# Substitutions in a minibinder against a bacterial C40 family peptidase

The target was a bacterial C40 family peptidase.

Target sequence: MPIKQTILVCAFLLLSIVNAGAEKFSMQAIPEQESIVRFAESFLGTPYVYSGNGERGFDCSGFVHYVYKNFGIEVPRISAAYSGFGQPVSLEDCQKGDIILFTGTNYSRSSVGHVGIIISDRGEPVRFIHSSSSRKNRGVTITDYHNSKYPRRYMGIRRP

Starting binder sequence: GDGDGDGDDKEENRRRRAMFYYIIGDLRMEVKQLKEAVKSGDLSKKERKKLEKAIKDMRKRLFKIQDKVNKKPNDKKIEKELDSVADELKRAIQ

The two are predicted to dock like this:
């Protein structure tokens, strides 16, 4: 029954969700950044759509904006506006929920052209979730910062 | 975070929204994994159709719950509706 074994993996994850849901309703404080990252991760594989900011598709800043909007947190809709947004945070101190900024692929070094949400904890190797326009990983995907070409485009991290 | 210091309702709603979006995120991930398992699995046409219908229903229900959380995070029915989606997912796996 290979089909039932595939579905049994989903059953294991379901049991985890039900238990977590029951405990979480009891006024246990869930750090908001944990929820932001969990919600963002639920969009993995959503297509990249130019100027998109809805569940059918996102551009890079549209994805970040959509996620934060659902938490009632205002963030810029366009990438370029992130350079003055929030509090600056170092790569060493970044944590879940921080917004990582990059230049665009048009070689402009003076403006933010790409953004993502950090999903790693402080002190862990930096990982971020983002809606990428790249041909290889088009759509919402997770990138390991140091094992990628993104460090060459790094422009900073903002904490909303 | 920084507590807003304004009425208890605003801070409580922020906590409730965070709680419910954590659960919504988990359920969305589970439904997505079920969708991938159905897509790659060796299922009969009848089994596939039944599971695809359940997946579509659960995604629709999660979207409606998300809208309710956005409009009224203290709505007492949200928890029961999320439990109902989790129950539907459990039944779909059996």
């Amino acid at each position: 029954m290979p089909i039932k074994q595939t579905i049994l993996v989903c059953a294991f994850l379901l049991l985890s969700i039900v238990n977590a849901g029951a405990e979480k309703f009891s006024m246990q404080a869930i750090p908001e950044q944990e929820s932001i990252v969990r919600f963002a991760e639920s969009f993995l594989g959503t297509p990249y759509v130019y100027s998109g900011n809805g569940e059918r598709g996102f551009d890079c800043s549209g994805f970040v904006h959509y996620v934060y909007k659902n938490f009632g947190i205002e963030v810029p809709r366009i990438s370029a506006a992130y350079s003055g947004f929030g509090q600056p945070v170092s790569l060493e101190d970044c944590q879940k929920g921080d917004i990582i900024l990059f230049t665009g692929t048009n070689y402009s070094r003076s403006s933010v052209g790409h953004v993502g949400i950090i999903i790693s904890d402080r002190g862990e190797p930096v990982r971020f979730i983002h809606s990428s326009s790249s041909r290889k990983n088009r759509g919402v995907t997770i990138t390991d910062y140091h094992n990628s070409k993104y460090p060459r485009r790094y422009m900073g991290i903002r904490r909303p | 975070g920084d507590g807003d210091g304004d009425g208890d309702d605003k801070e409580e709603n922020r906590r409730r929204r965070a709680m419910f979006y954590y659960i919504i995120g988990d359920l969305r991930m589970e439904v997505k994994q079920l969708k991938e398992a159905v897509k790659s699995g060796d299922l009969s046409k009848k089994e596939r159709k039944k599971l695809e219908k359940a997946i579509k229903d659960m995604r629709k229900r999660l979207f409606k719950i998300q809208d309710k959380v956005n409009k009224k995070p203290n709505d007492k029915k949200i928890e029961k509706e999320l439990d109902s989606v989790a129950d539907e997912l459990k039944r779909a796996i059996q």

All structures and outcomes were computed rather than measured, with each effect estimated by comparing predicted interfaces.

## 1. R16L

R16L was predicted to improve binding over the starting design and became the running best. Neither arginine nor leucine at this site in the binder's first helix made a consistent contact with the target. The binder settled into a different position, in which its Ala18 no longer rested against target Glu32, and its Ile23 and Glu79 left target Phe25. These losses did not explain the gain, which may have been indirect.

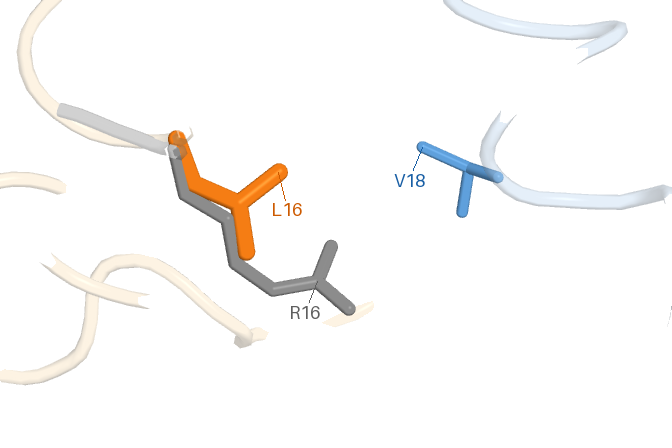
R16L near target Val18, with the old binder overlaid on the new pose, the old side chain in gray, the new one in orange and target residues in blue. Dashes in these pictures mark polar contacts in a single prediction; the text follows the consensus of the predictions, so the two can differ.

## 2. K32A

K32A was expected to reduce affinity sharply, and the running best was retained. Binder Lys32, in the first helix, had hydrogen-bonded to the backbone of target Leu44, a loop residue. Alanine has neither the reach nor a side-chain donor for that bond. However, the mutant could not be placed reliably on the target, so the loss could not be traced to the bond itself.

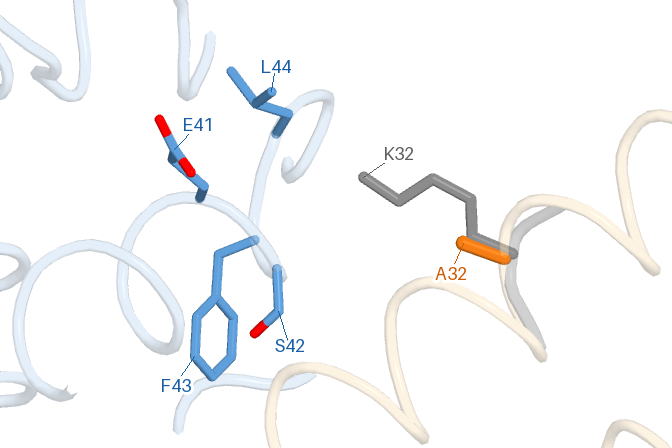
K32A overlaid on the earlier pose, beside target Glu41, Ser42, Phe43 and Leu44.

## 3. R15Q/R59K

The R15Q/R59K mutant was predicted to impair binding severely and was discarded. Binder Arg15, in the first helix, had donated a hydrogen bond to the backbone of target Phe25, while Arg59, in the second, had formed a salt bridge with target Glu55. Both replacements are shorter, and glutamine also lacks the charge. No dependable complex emerged, and the effects of the two substitutions could not be separated.

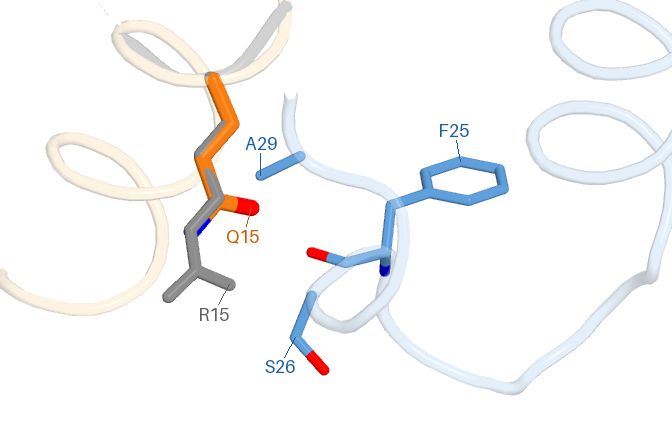
R15Q overlaid on the earlier pose, near target Phe25, Ser26 and Ala29.

## 4. R17S/A18H

For R17S/A18H, a large reduction in affinity was expected, leaving the running best unchanged. In the first helix, binder Arg17 had lain against target Phe71, and Ala18 had made a backbone hydrogen bond to target Ser35. Serine may have been too short to cover the aromatic ring, or histidine too bulky for so close an approach. The mutant's placement was too uncertain to tell.

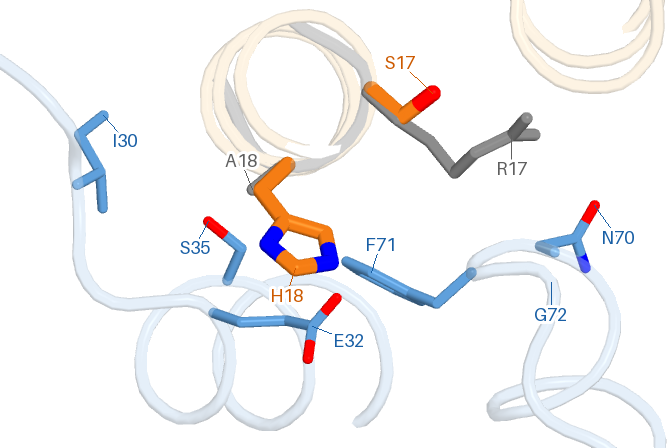
R17S/A18H overlaid on the earlier pose, with target Ile30, Glu32, Ser35, Asn70, Phe71 and Gly72.

## 5. R17Y

R17Y alone was predicted to impair binding greatly and was not kept. It replaced the binder arginine that lay against target Phe71, and again no reliable binding mode was found. Although tyrosine can stack with phenylalanine, this result suggested that the site preferred arginine's flexible reach or positive charge, both of which tyrosine and serine lack.

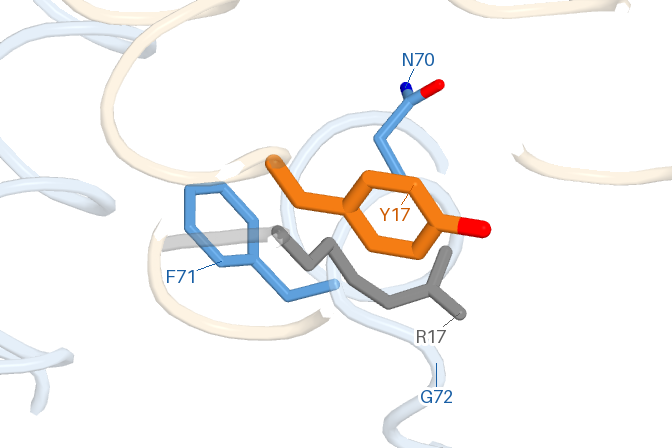
R17Y overlaid on the earlier pose, beside target Asn70, Phe71 and Gly72.

## 6. E30K/R59H

E30K/R59H was expected to reduce affinity and was set aside. Binder Glu30, in the first helix, had lacked a stable partner, whereas Lys30 touched target Ser16 and hydrogen-bonded to its backbone. His59 lost the salt bridge that arginine had made with target Glu55. The binder moved, bringing its Ile23 and Glu79 against target Ala20 and its Asn70 against the target's Asn70. The lost charge pair may have outweighed these additions, but neither substitution was tested alone.

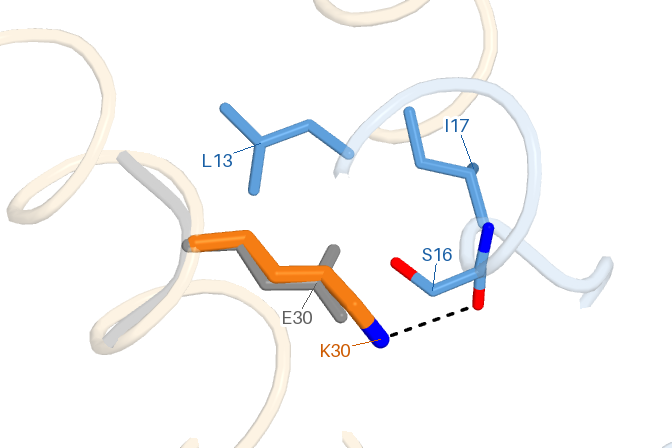
E30K with target Leu13, Ser16 and Ile17, the old binder overlaid on the new pose.

## 7. D8A/Y21F

With D8A/Y21F, predicted binding was essentially unchanged, and the running best stood. Binder position 8 made no lasting contact with either side chain. Phe21, in the first helix, kept tyrosine's packing against target Phe39, Asn70 and Phe71 but lacked the hydroxyl that had bonded to Asn70. A hydrogen bond between binder Asn70 and target Asn70 also disappeared. Packing therefore seemed to matter more than hydrogen bonding at position 21.

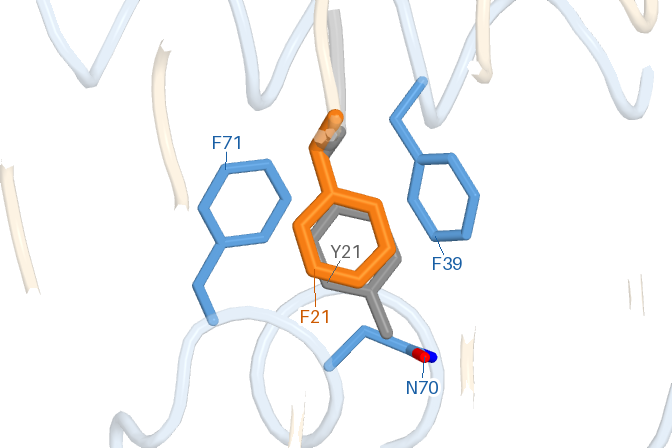
Y21F with target Phe39, Asn70 and Phe71, the old binder overlaid on the new pose.

## 8. D8A

On its own, D8A was expected to leave affinity about the same and was not adopted. The binder shifted, but neither aspartate nor alanine at this site near its N-terminus engaged the target. This made it unlikely that D8A had masked a substantial effect of Y21F in the preceding mutant.

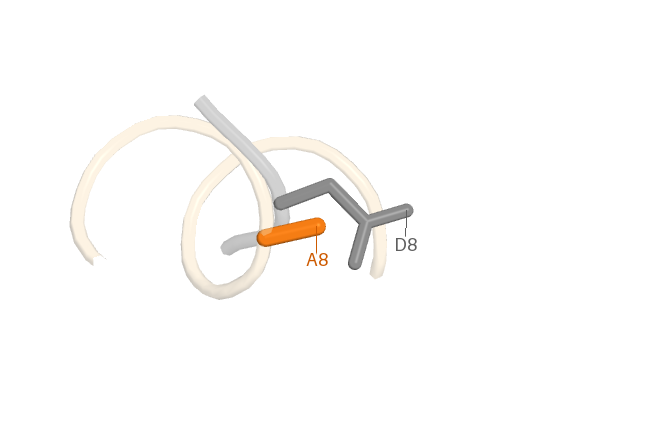
D8A with the old binder overlaid on the new pose and no target residue close enough to be drawn.

## 9. R14T/I24V

A severe impairment of binding was predicted for R14T/I24V, so it was rejected. In the first helix, binder Arg14 had formed a salt bridge with target Glu32, and Ile24 had leaned on target Phe39. Threonine cannot pair charges, and valine offers less hydrophobic surface. Either could have contributed, and the mutant gave no trustworthy arrangement from which to judge.

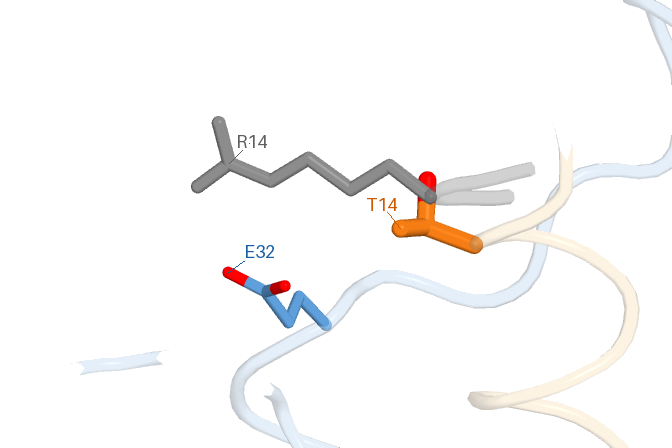
R14T overlaid on the earlier pose, near target Glu32.

## 10. Y21M

Y21M was predicted to improve binding, and this mutant, which retained R16L, became the running best. Like phenylalanine, binder Met21 kept the contacts with target Phe39, Asn70 and Phe71 without the hydrogen bond. As the binder repositioned, its Ile23 met target Phe25, its Gln66 met target Asn70 and its Leu89 met target Leu14. Binder Ile24 left target Phe39, and binder Arg28 lost its salt bridge with target Glu55. A flexible nonpolar chain may have fitted this largely aromatic patch better than either rigid ring.

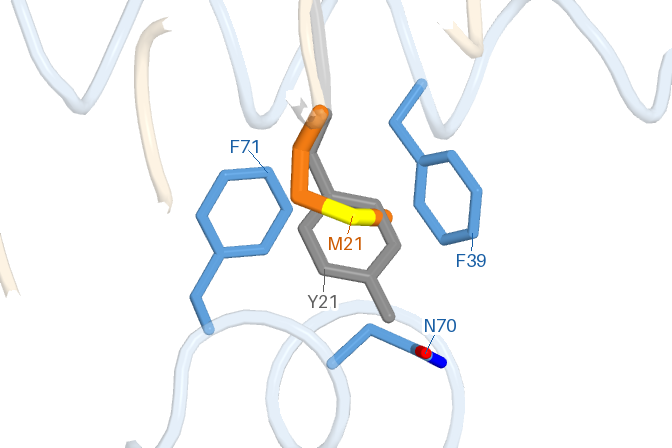
Y21M with target Phe39, Asn70 and Phe71, the old binder overlaid on the new pose.

## 11. G25E/G41P

The G25E/G41P mutant was expected to reduce affinity greatly and was dropped. Binder Gly25, in the first helix, had only grazed target Arg38, Phe39 and Ser42, whereas Glu25 pressed against Phe39. In a binder loop, Pro41 lost glycine's faint contact with target Ile3.

The binder was displaced. Its Arg17 reached target Gly72 and its Tyr22 gained a backbone hydrogen bond to target Ser35, but its Arg14, Tyr22 and Asp26 lost packing with target Glu32, Glu34 and Arg38, respectively. A carboxylate crowded against an aromatic ring was one plausible cause, and a loop constrained by proline was another.

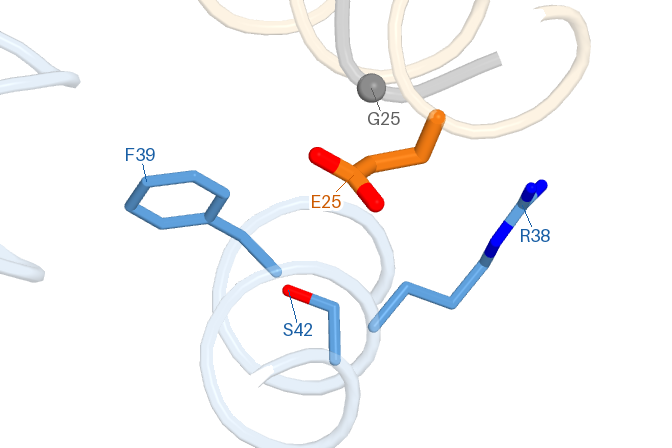
G25E with target Arg38, Phe39 and Ser42.

## 12. D26T/F63L

D26T/F63L was expected to enhance affinity, and both substitutions were carried into the running best. In the first helix, binder Asp26 had packed and formed a salt bridge with target Arg38, while Thr26 made a hydrogen bond to it instead. In the second helix, Leu63 sat against target Glu55, which Phe63 had only skimmed.

Binder Arg28 regained its salt bridge with Glu55, and binder Glu30 reached target Cys10, although binder Tyr22 and Met29 lost packing with target Glu34 and Arg38, respectively. The smaller leucine may have allowed a closer fit around Glu55, but the gain could be assigned only to the pair.

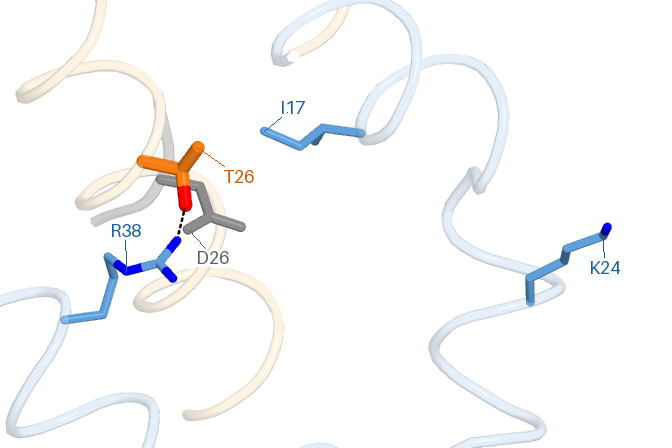
D26T with target Ile17, Lys24 and Arg38.

## 13. M19S

M19S had no appreciable predicted effect on binding and was not carried forward. Binder Met19, in the first helix, had rested on target Phe25, whereas the small, polar serine only brushed target Ile30 and Ser35. The hydrophobic contact with Phe25 thus appeared dispensable.

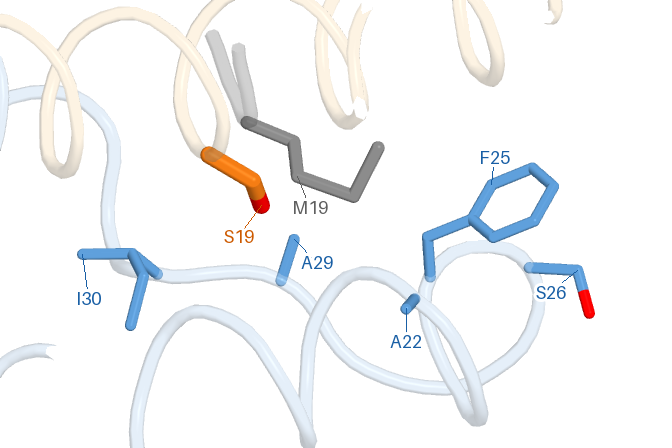
M19S with target Ala22, Phe25, Ser26, Ala29 and Ile30.

## 14. K32Q

Affinity was expected to stay much the same with K32Q, and the running best kept its lysine. Binder Lys32 had hydrogen-bonded to the backbone of target Ser42 and Leu44, while glutamine made no persistent contact. Those bonds therefore seemed unnecessary here. The large loss with K32A may have reflected a need for a longer polar side chain, or the earlier design in which it was tested.

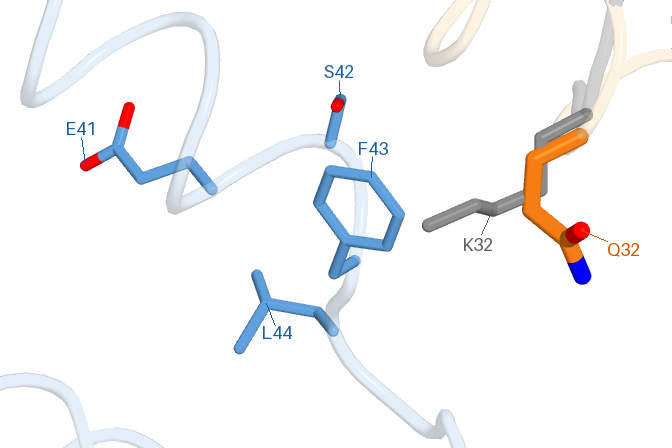
K32Q with target Glu41, Ser42, Phe43 and Leu44.

## 15. L34Y/K90Q

L34Y/K90Q was predicted to impair binding substantially and was not retained. Binder Leu34, in the first helix, had nestled against target Ile7, but Tyr34 met Ile3 instead. Position 90, in the third helix, had no regular partner before or after.

In the altered pose, binder Arg17 hydrogen-bonded to the backbone of target Phe71, and binder Ile24 and Met29 regained target Phe39 and Arg38, respectively. Binder Glu30, Leu63 and Gln66 lost their packing with target Cys10, Glu55 and Phe39, respectively. The bulky tyrosine may have pushed the helices out of register, although its effect was not isolated.

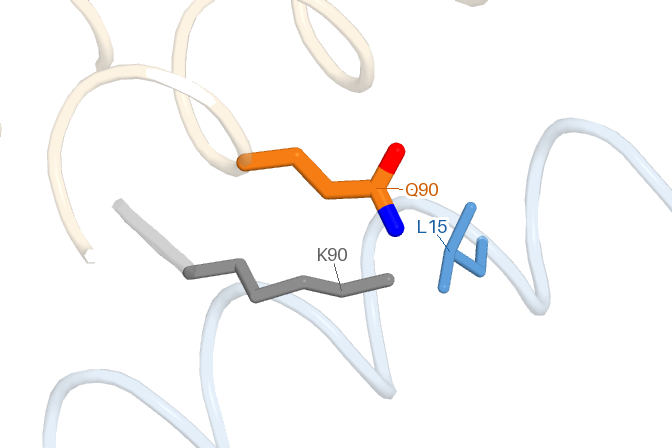
K90Q near target Leu15, with the old binder overlaid on the new pose.

## 16. A18K

A18K was expected to reduce affinity, and the running best was kept. Binder Lys18 preserved alanine's contact with target Glu32 and its backbone hydrogen bond to target Ser35, and added a hydrogen bond to the backbone of target Ile30. The contacts thus did not account for the loss. Together with R17S/A18H, the result was consistent with a preference for a small side chain here.

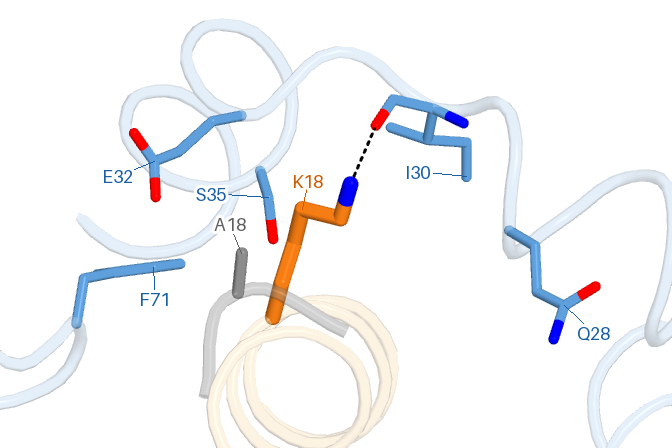
A18K with target Gln28, Ile30, Glu32, Ser35 and Phe71.

## The best design and what the predictions favored

The best design, R16L/Y21M/D26T/F63L, was predicted to bind far better than the starting design, and its interface was modelled with confidence.

Final binder sequence: GDGDGDGDDKEENRRLRAMFMYIIGTLRMEVKQLKEAVKSGDLSKKERKKLEKAIKDMRKRLLKIQDKVNKKPNDKKIEKELDSVADELKRAIQ

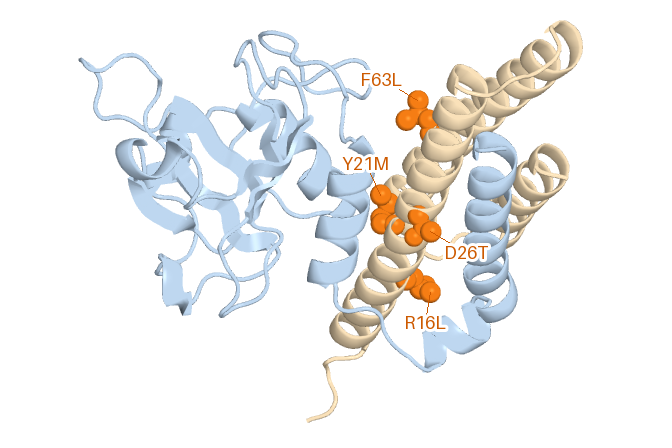
The final complex, with the target in pale blue, the binder in pale orange and the side chains that differ from the start as orange spheres.

The binder's first helix carried most of the modelled interface. The predictions favored arginine at binder position 17 against target Phe71, a small residue at 18 near target Ser35, and flexible, nonpolar methionine at 21 against target Phe39, Asn70 and Phe71. Leucine at 16 helped without a consistent contact. Evidence from paired substitutions also supported binder Arg14 opposite target Glu32, Leu34 against target Ile7, and Thr26 with Leu63, facing target Arg38 and Glu55, respectively.

Several other contacts were present but never tested by substitution. Binder Tyr22 hydrogen-bonded to target Arg38, binder Arg28 engaged target Ser42, Phe43 and Glu55, and binder Gln66 hydrogen-bonded to target Tyr66 and Asn70. Binder positions 8 and 19 tolerated alanine and serine, respectively, and position 32 tolerated glutamine.

The predictions argued against tyrosine at binder position 17, lysine at 18 and alanine at 32. Less directly, they discouraged replacing binder Arg15 or Arg59, shortening Ile24, enlarging Gly25 or Leu34, and placing proline at 41. Overall, they favored side chains that fitted the target's nonpolar patches without crowding them, and an added hydrogen bond did not ensure better predicted binding.